# Substitutions in a minibinder against a putative acetyltransferase

The target was a putative acetyltransferase from Pseudomonadota.

Target sequence: MADASPVEANFADPTFLELVDLHLSAMREHSPPDSVHALGASGLAEDGTSAFVILQDGRAVSMGALRQVDEGTFEIKSMRTHPHHLGQGHGRSMLEHLIARAAALSARRVSLETGSGLAFEPALALYRSRGFVPGPAFGNYEATAFNQFLHLDLTPDTEFPA

Starting binder sequence: QRRKSPRERKRELLAALRFLDEAAEEAERRMPPERAREVSRFLMDLYFFFYGLGALDRFEPFARRYHDRQLEEAEEEALN

Co-folded model of the target and the binder:
Amino acid sequence: MADASPVEANFADPTFLELVDLHLSAMREHSPPDSVHALGASGLAEDGTSAFVILQDGRAVSMGALRQVDEGTFEIKSMRTHPHHLGQGHGRSMLEHLIARAAALSARRVSLETGSGLAFEPALALYRSRGFVPGPAFGNYEATAFNQFLHLDLTPDTEFPA
Amino acid sequence: QRRKSPRERKRELLAALRFLDEAAEEAERRMPPERAREVSRFLMDLYFFFYGLGALDRFEPFARRYHDRQLEEAEEEALN
Repeated sequence: MADASPVEANFADPTFLELVDLHLSAMREHSPPDSVHALGASGLAEDGTSAFVILQDGRAVSMGALRQVDEGTFEIKSMRTHPHHLGQGHGRSMLEHLIARAAALSARRVSLETGSGLAFEPALALYRSRGFVPGPAFGNYEATAFNQFLHLDLTPDTEFPA
Repeated sequence: QRRKSPRERKRELLAALRFLDEAAEEAERRMPPERAREVSRFLMDLYFFFYGLGALDRFEPFARRYHDRQLEEAEEEALN
């Protein structure tokens, strides 16, 4: 009910940097070496990328980031909930926050790249349940046998666009 | 004596984080996993130490000396 709304990530917070390391380790464990595109802490701090966390008891328990790819497309990156805090809706809460943020920035589309295999199925289920659909590679990504690309169209219905 | 601008602080933050990212990648490639974890934890502690002092511009010289020595020791162990 009273949910902890996502806030901007704090690069002086050890619990946030721990989530970044956890995410990188998980991606390396479950992805071919040439398919790891996860951002390190510096990439999350760069202009054009906004990183967010959900805090619980003063600790960062879930994170996500939004990066501008072009004028109309924003990419979701770095989605990770701490294993001890799974099953509490943090992933969905973060996803909704990022979509709302992209919409407020007039995005026409929100996109993401993810991997294949059992480790990626929970995130894929979340994205599909929110209306993301499979589509082509975007940005500088190239399609491979391992990666998948999902997209969410934020443009108004075609009836009478404003 | 001089107070740092927000832009200067951001530049120093980005530089420190870039060093941490690069050092972690290098350790993963060139050190045994246990040593890489120890090195990364120490560099992170050092980062927070200098962050708390408002002296991130001084982080990299100390961090680089430590990291370079750990790389040399890991390579010597692999040759022996």

All structures and outcomes here were computed predictions, and none was checked by experiment.

1. The first mutant, Leu14Lys/Tyr47Thr, was made from the starting design, the initial baseline. Leu14, in binder helix 1, had rested against target Ala45 and Glu46, while Tyr47, in helix 2, had hydrogen-bonded to the backbone of target Phe11 and touched target Leu17. The mutant was far inferior by the score, and no reliable bound pose emerged. Lysine probably suited the packing site poorly, or threonine was too short to reach the backbone.

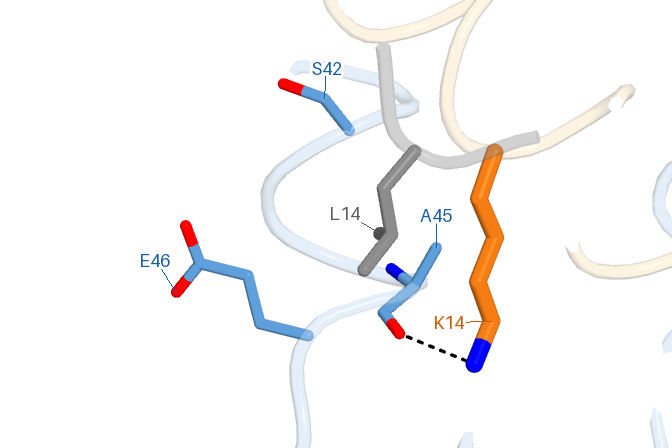
Leu14Lys beside target Ser42, Ala45 and Glu46, with the old side chain gray, the new one orange and target residues blue. In every panel, a dashed line is a polar contact in that particular model; some don't hold up in repeat predictions, and the text doesn't count them.

2. Asp21Tyr/Glu25Ala changed helix 1. Binder Asp21 had hydrogen-bonded to the backbone of target Ala41 and Ser42 and to the Ser42 side chain, whereas Glu25 only grazed target Arg28. By the score this pair was far inferior, and the binder could not be placed with confidence. Tyrosine was the likelier cause, since a bulky ring cannot reproduce a small carboxylate's closely spaced hydrogen bonds.

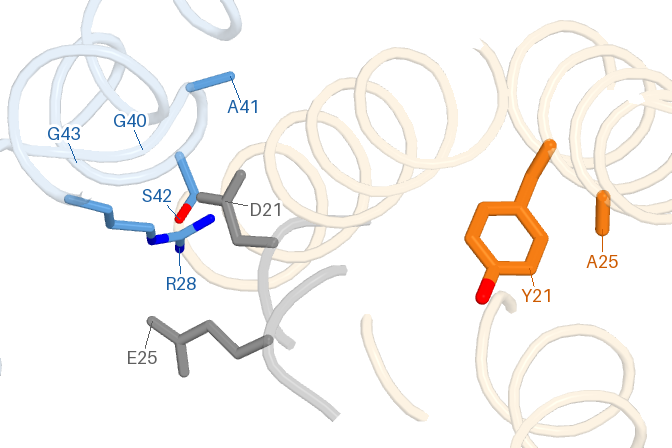
Asp21Tyr/Glu25Ala laid onto the baseline pose, near target Arg28, Gly40, Ala41, Ser42 and Gly43.

3. In Glu28Asp/Phe48Ile, the original Glu28 of helix 1 had hardly reached target Arg28, and Phe48 of helix 2 had covered target Ala12, Asp13, Pro14 and Leu17. The mutant proved superior by the score and became the baseline. Asp28 formed a salt bridge with target Arg28, while Ile48 kept only Pro14. Binder Arg41 also paired with target Glu18, and Met44 reached Pro14, though Leu13 left Phe11. Better charge pairing may have outweighed the lost packing, but neither substitution was tested alone.

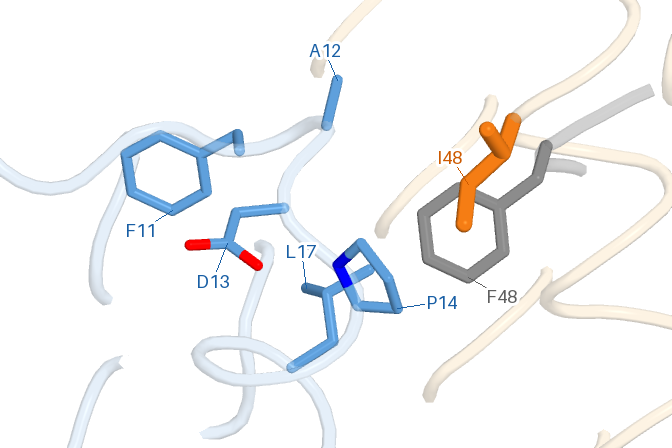
Phe48Ile with target Phe11, Ala12, Asp13, Pro14 and Leu17.

4. Arg18Lys/Arg41Trp replaced an arginine in each binder helix, which had formed salt bridges with target Glu46 and Glu18, respectively. The result was inferior by the score. Lys18 merely brushed target Ser42, and Trp41 found no lasting partner. Losing both bridges to this acidic surface may have been the cost, although these bridges came and went in other models.

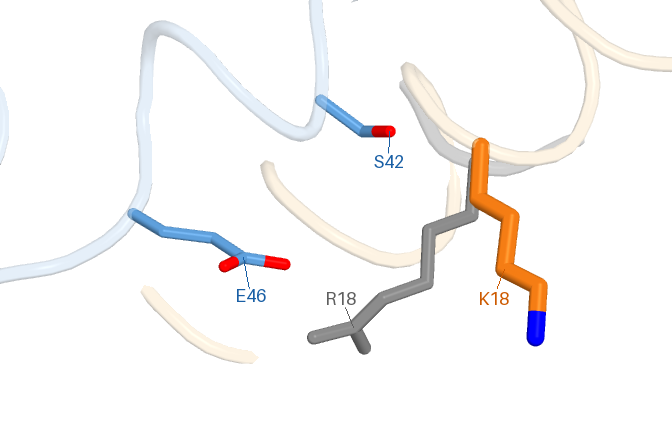
Arg18Lys near target Ser42 and Glu46.

5. Arg9Lys/Met44Ile combined a helix 1 residue that had no stable target contact with a helix 2 methionine lying against target Pro14, Leu17 and Glu18. Superior by the score, it took over as the baseline. Lys9 stayed out of contact and Ile44 kept the same partners, while binder Asp21, Asp28 and Ile48 gained contacts with target Ala41, Ser25 and Ala12, respectively. The stiffer, branched isoleucine may have seated the binder more snugly, though a contribution from Lys9 remained possible.

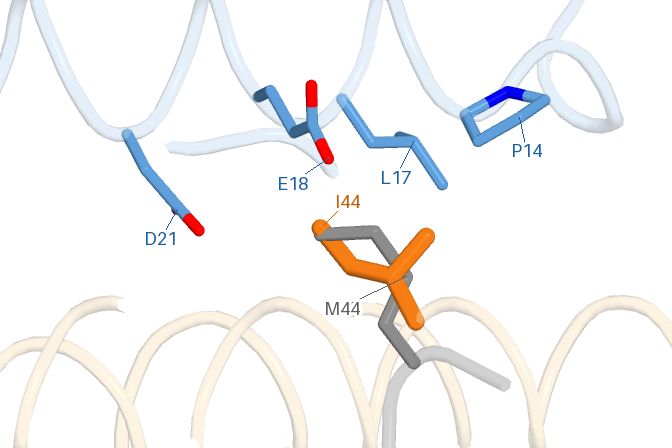
Met44Ile with target Pro14, Leu17, Glu18 and Asp21.

6. Ala24Val/Asp28Asn altered neighboring turns of helix 1. Ala24 had skimmed target Asp21 and Arg28, and Asp28 had bonded to target Ser25 and Arg28. The score rated this mutant inferior. Val24 scarcely touched target Asp21, Asn28 lost both bonds, and Ile44 left target Glu18, although binder Arg18 regained its bridge to Glu46. Removing a charge while placing a larger nonpolar group beside polar residues probably made a poor combination.

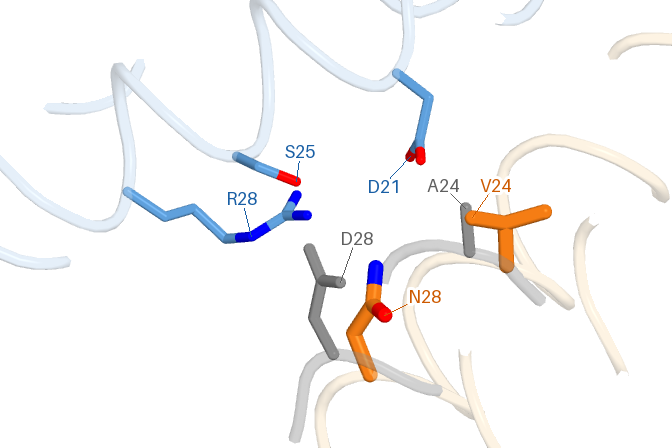
Ala24Val/Asp28Asn with target Asp21, Ser25 and Arg28.

7. Before Arg18Tyr/Tyr47Val, binder Arg18 had only brushed target Ser42, while Tyr47 had touched target Phe11 and Leu17 and bonded to the Phe11 backbone. This mutant came out far inferior by the score. Tyr18 remained marginal, Val47 made no consistent contact, and binder Lys10 lost its bonds to target Ala45 and Asp47. As with threonine, a short side chain at position 47 seemed unable to replace tyrosine's reach and hydroxyl.

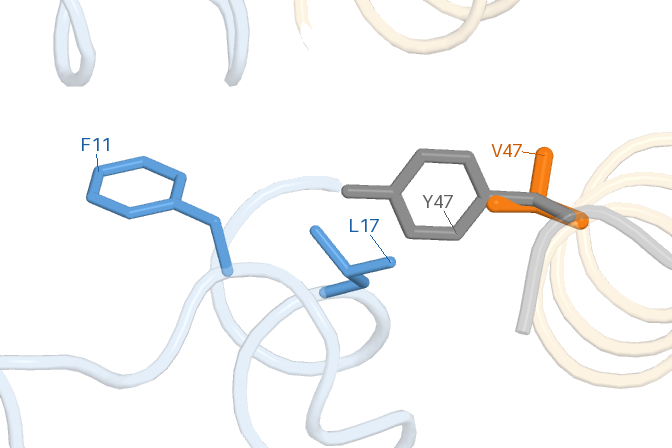
Tyr47Val with target Phe11 and Leu17.

8. Leu17Glu/Asp21Glu changed the middle of helix 1, where Leu17 had nestled against target Phe11, Ala41 and Ser42, and Asp21 had bonded to the latter two. It was far inferior by the score and yielded no dependable pose. Glu17 would have put a charge in a largely nonpolar site, and the extra methylene of Glu21 could have misaligned its hydrogen bonds.

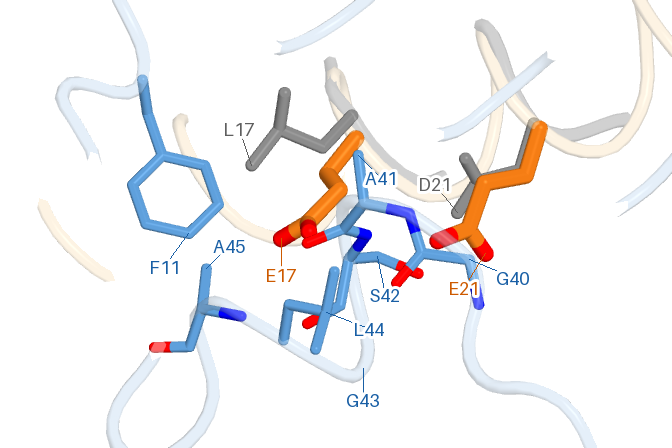
Leu17Glu/Asp21Glu laid onto the baseline pose, near target Phe11, Ala41, Ser42 and Ala45.

9. Asp21Asn/Ile44Tyr replaced the binder's hydrogen-bonding partner for target Ala41 and Ser42, along with the isoleucine against target Pro14, Leu17 and Glu18. The outcome was far inferior by the score, with the binder's position uncertain. Asparagine matches aspartate's size but exchanges an acceptor oxygen for a donor group, which may have broken the network. Tyrosine may also have crowded the target helix.

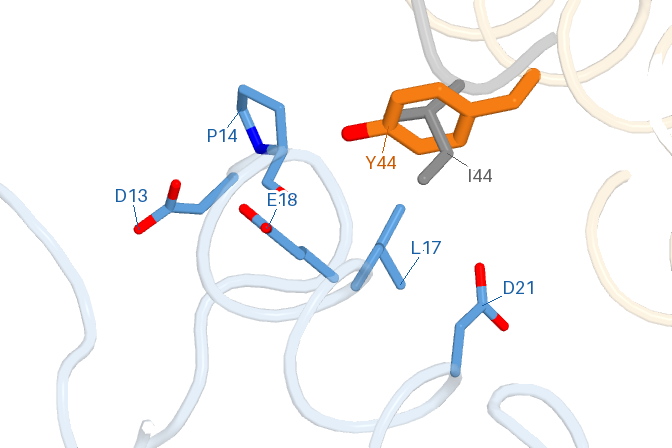
Ile44Tyr with target Asp13, Pro14, Leu17, Glu18 and Asp21.

10. Arg18Glu/Ile48Asp introduced acids where binder Arg18 had grazed target Ser42 and Ile48 had covered target Ala12 and Pro14. The score marked it far inferior. Glu18 still grazed Ser42, and Asp48 retained only Pro14. So small a change in contacts did not explain the drop, but added negative charge near target Asp13 and Glu46 was a plausible cause.

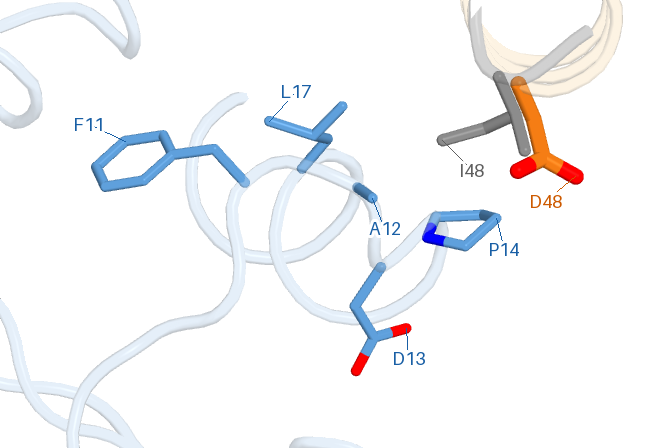
Ile48Asp with target Phe11, Ala12, Asp13, Pro14 and Leu17.

11. Asp28Ser/Arg41Ser shortened binder Asp28, which had bonded to target Ser25 and Arg28, and binder Arg41, by then only faintly touching target Glu18. The mutant was comparable by the score, and the baseline stayed. Both serines made only glancing contacts, but binder Ser40 gained a hydrogen bond to target Asp21. That bond may have compensated, and the Asp28 salt bridge appeared dispensable in this setting.

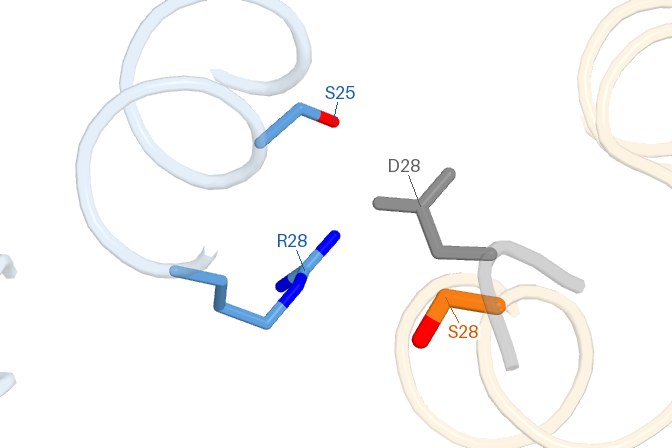
Asp28Ser with target Ser25 and Arg28.

12. Ala24Ser/Ser40Met changed one residue in each binder helix. Both had lightly touched target Asp21, and Ala24 had also skimmed target Arg28. This mutant was superior by the score and was carried forward as the baseline. Ser24 hydrogen-bonded to target Asp21 and Arg28, Met40 lay against that aspartate, and binder Arg37 gained bonds to target Asp21 and Ser25. A small hydroxyl probably suited this polar patch better than alanine or valine had, though methionine's packing could share the credit.

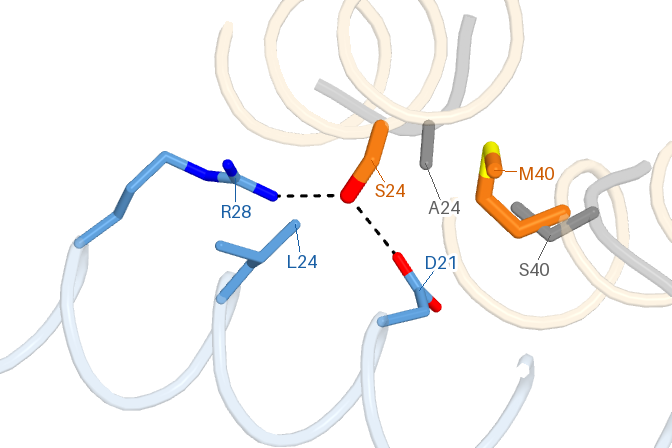
Ala24Ser/Ser40Met with target Asp21, Leu24 and Arg28.

13. Leu17Pro/Tyr47Met replaced two binder residues that met target Phe11, the leucine by packing and the tyrosine through a backbone hydrogen bond. Far inferior by the score, the mutant had no convincing pose. Proline probably distorted helix 1, and methionine lacked the hydroxyl for tyrosine's bond.

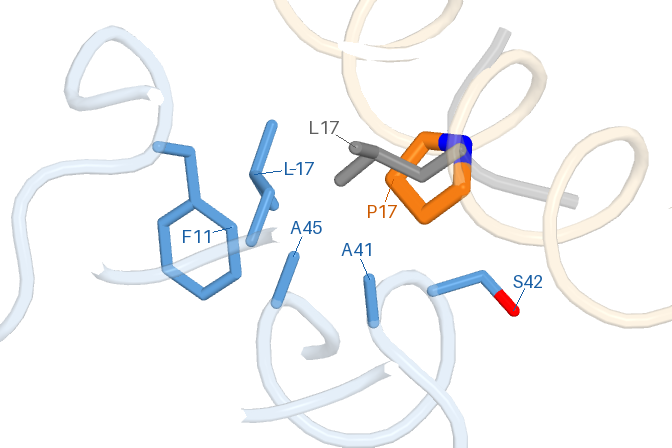
Leu17Pro laid onto the baseline pose, near target Phe11, Leu17, Ala41, Ser42 and Ala45.

14. In Leu17Tyr/Asp28Lys, the outgoing leucine had fitted among target Phe11, Ala41 and Ser42, and the aspartate had engaged target Ser25 and Arg28. The score placed it far inferior, and no trustworthy complex was predicted. Tyrosine may have been too large for a site that apparently needed leucine's shape, and lysine would have faced a like charge on target Arg28.

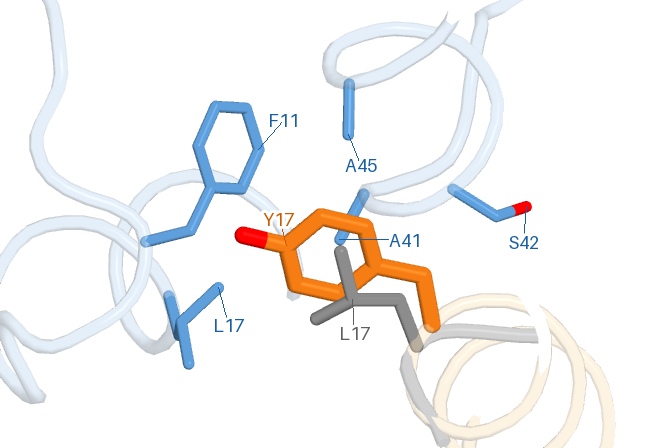
Leu17Tyr laid onto the baseline pose, near target Phe11, Leu17, Ala41, Ser42 and Ala45.

15. Asp28Glu/Tyr51Asp lengthened the binder's partner for target Ser25 and Arg28 and replaced a helix 2 ring resting on target Ala12. It was inferior by the score. Glu28 kept the hydrogen bond and salt bridge, but Asp51 hardly reached Ala12. Binder Ser24 lost its bonds to target Arg28 and Arg37 its bridge to target Asp21, although Arg41 paired with Glu18 again. The longer acid may have disturbed its neighbors, or the missing ring may have mattered more.

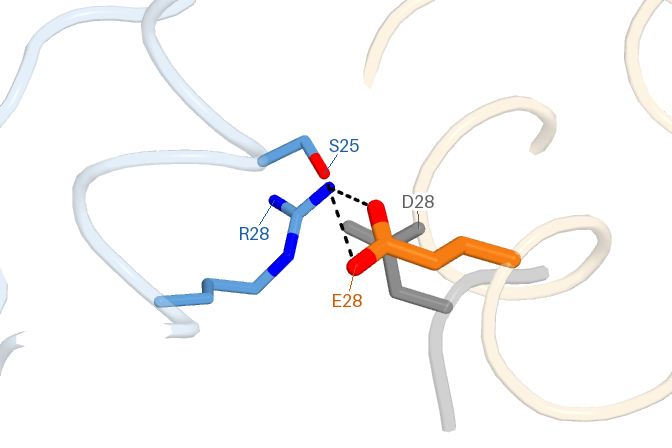
Asp28Glu with target Ser25 and Arg28.

The best design overall was mutant 12, which carried Arg9Lys/Ala24Ser/Glu28Asp/Ser40Met/Met44Ile/Phe48Ile. It was far superior to the start by the score, and its interface was confidently predicted.

Final binder sequence: QRRKSPREKKRELLAALRFLDEASEEADRRMPPERAREVMRFLIDLYIFFYGLGALDRFEPFARRYHDRQLEEAEEEALN

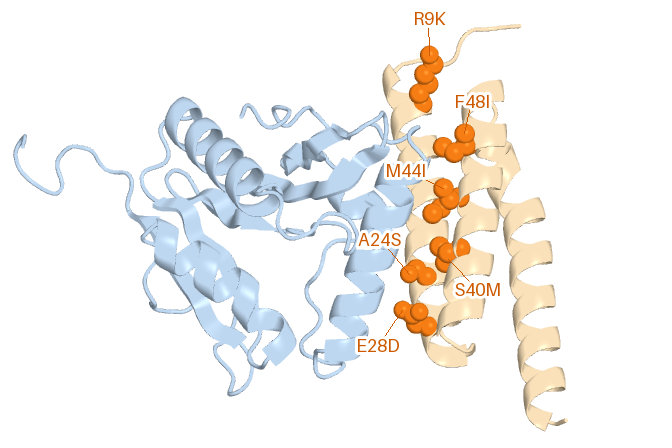
The final complex, with the target pale blue, the binder pale orange and side chains that differ from the start as orange spheres.

The predictions favored a binder that kept Asp21 against target Ala41 and Ser42, Leu17 beside target Phe11, and Tyr47 bonded to the Phe11 backbone. Every mutant altering one of these fared far worse, although each carried a second substitution. Binder Lys10 and Leu14 held the region around target Ala45. Nonpolar packing was favored around target Ala12, Pro14 and Leu17, supplied by Ile44, Ile48 and Tyr51. The polar patch of target Asp21, Ser25 and Arg28 suited a small hydroxyl at binder position 24, supported by Arg37, Met40 and a helpful but replaceable Asp28.

The models argued against shortening Tyr47, resizing or neutralizing binder Asp21, and putting charge, proline or a large ring at binder position 17. They also disfavored mutants with a ring at 44, acids at 18, 48 or 51, or a positive charge facing target Arg28.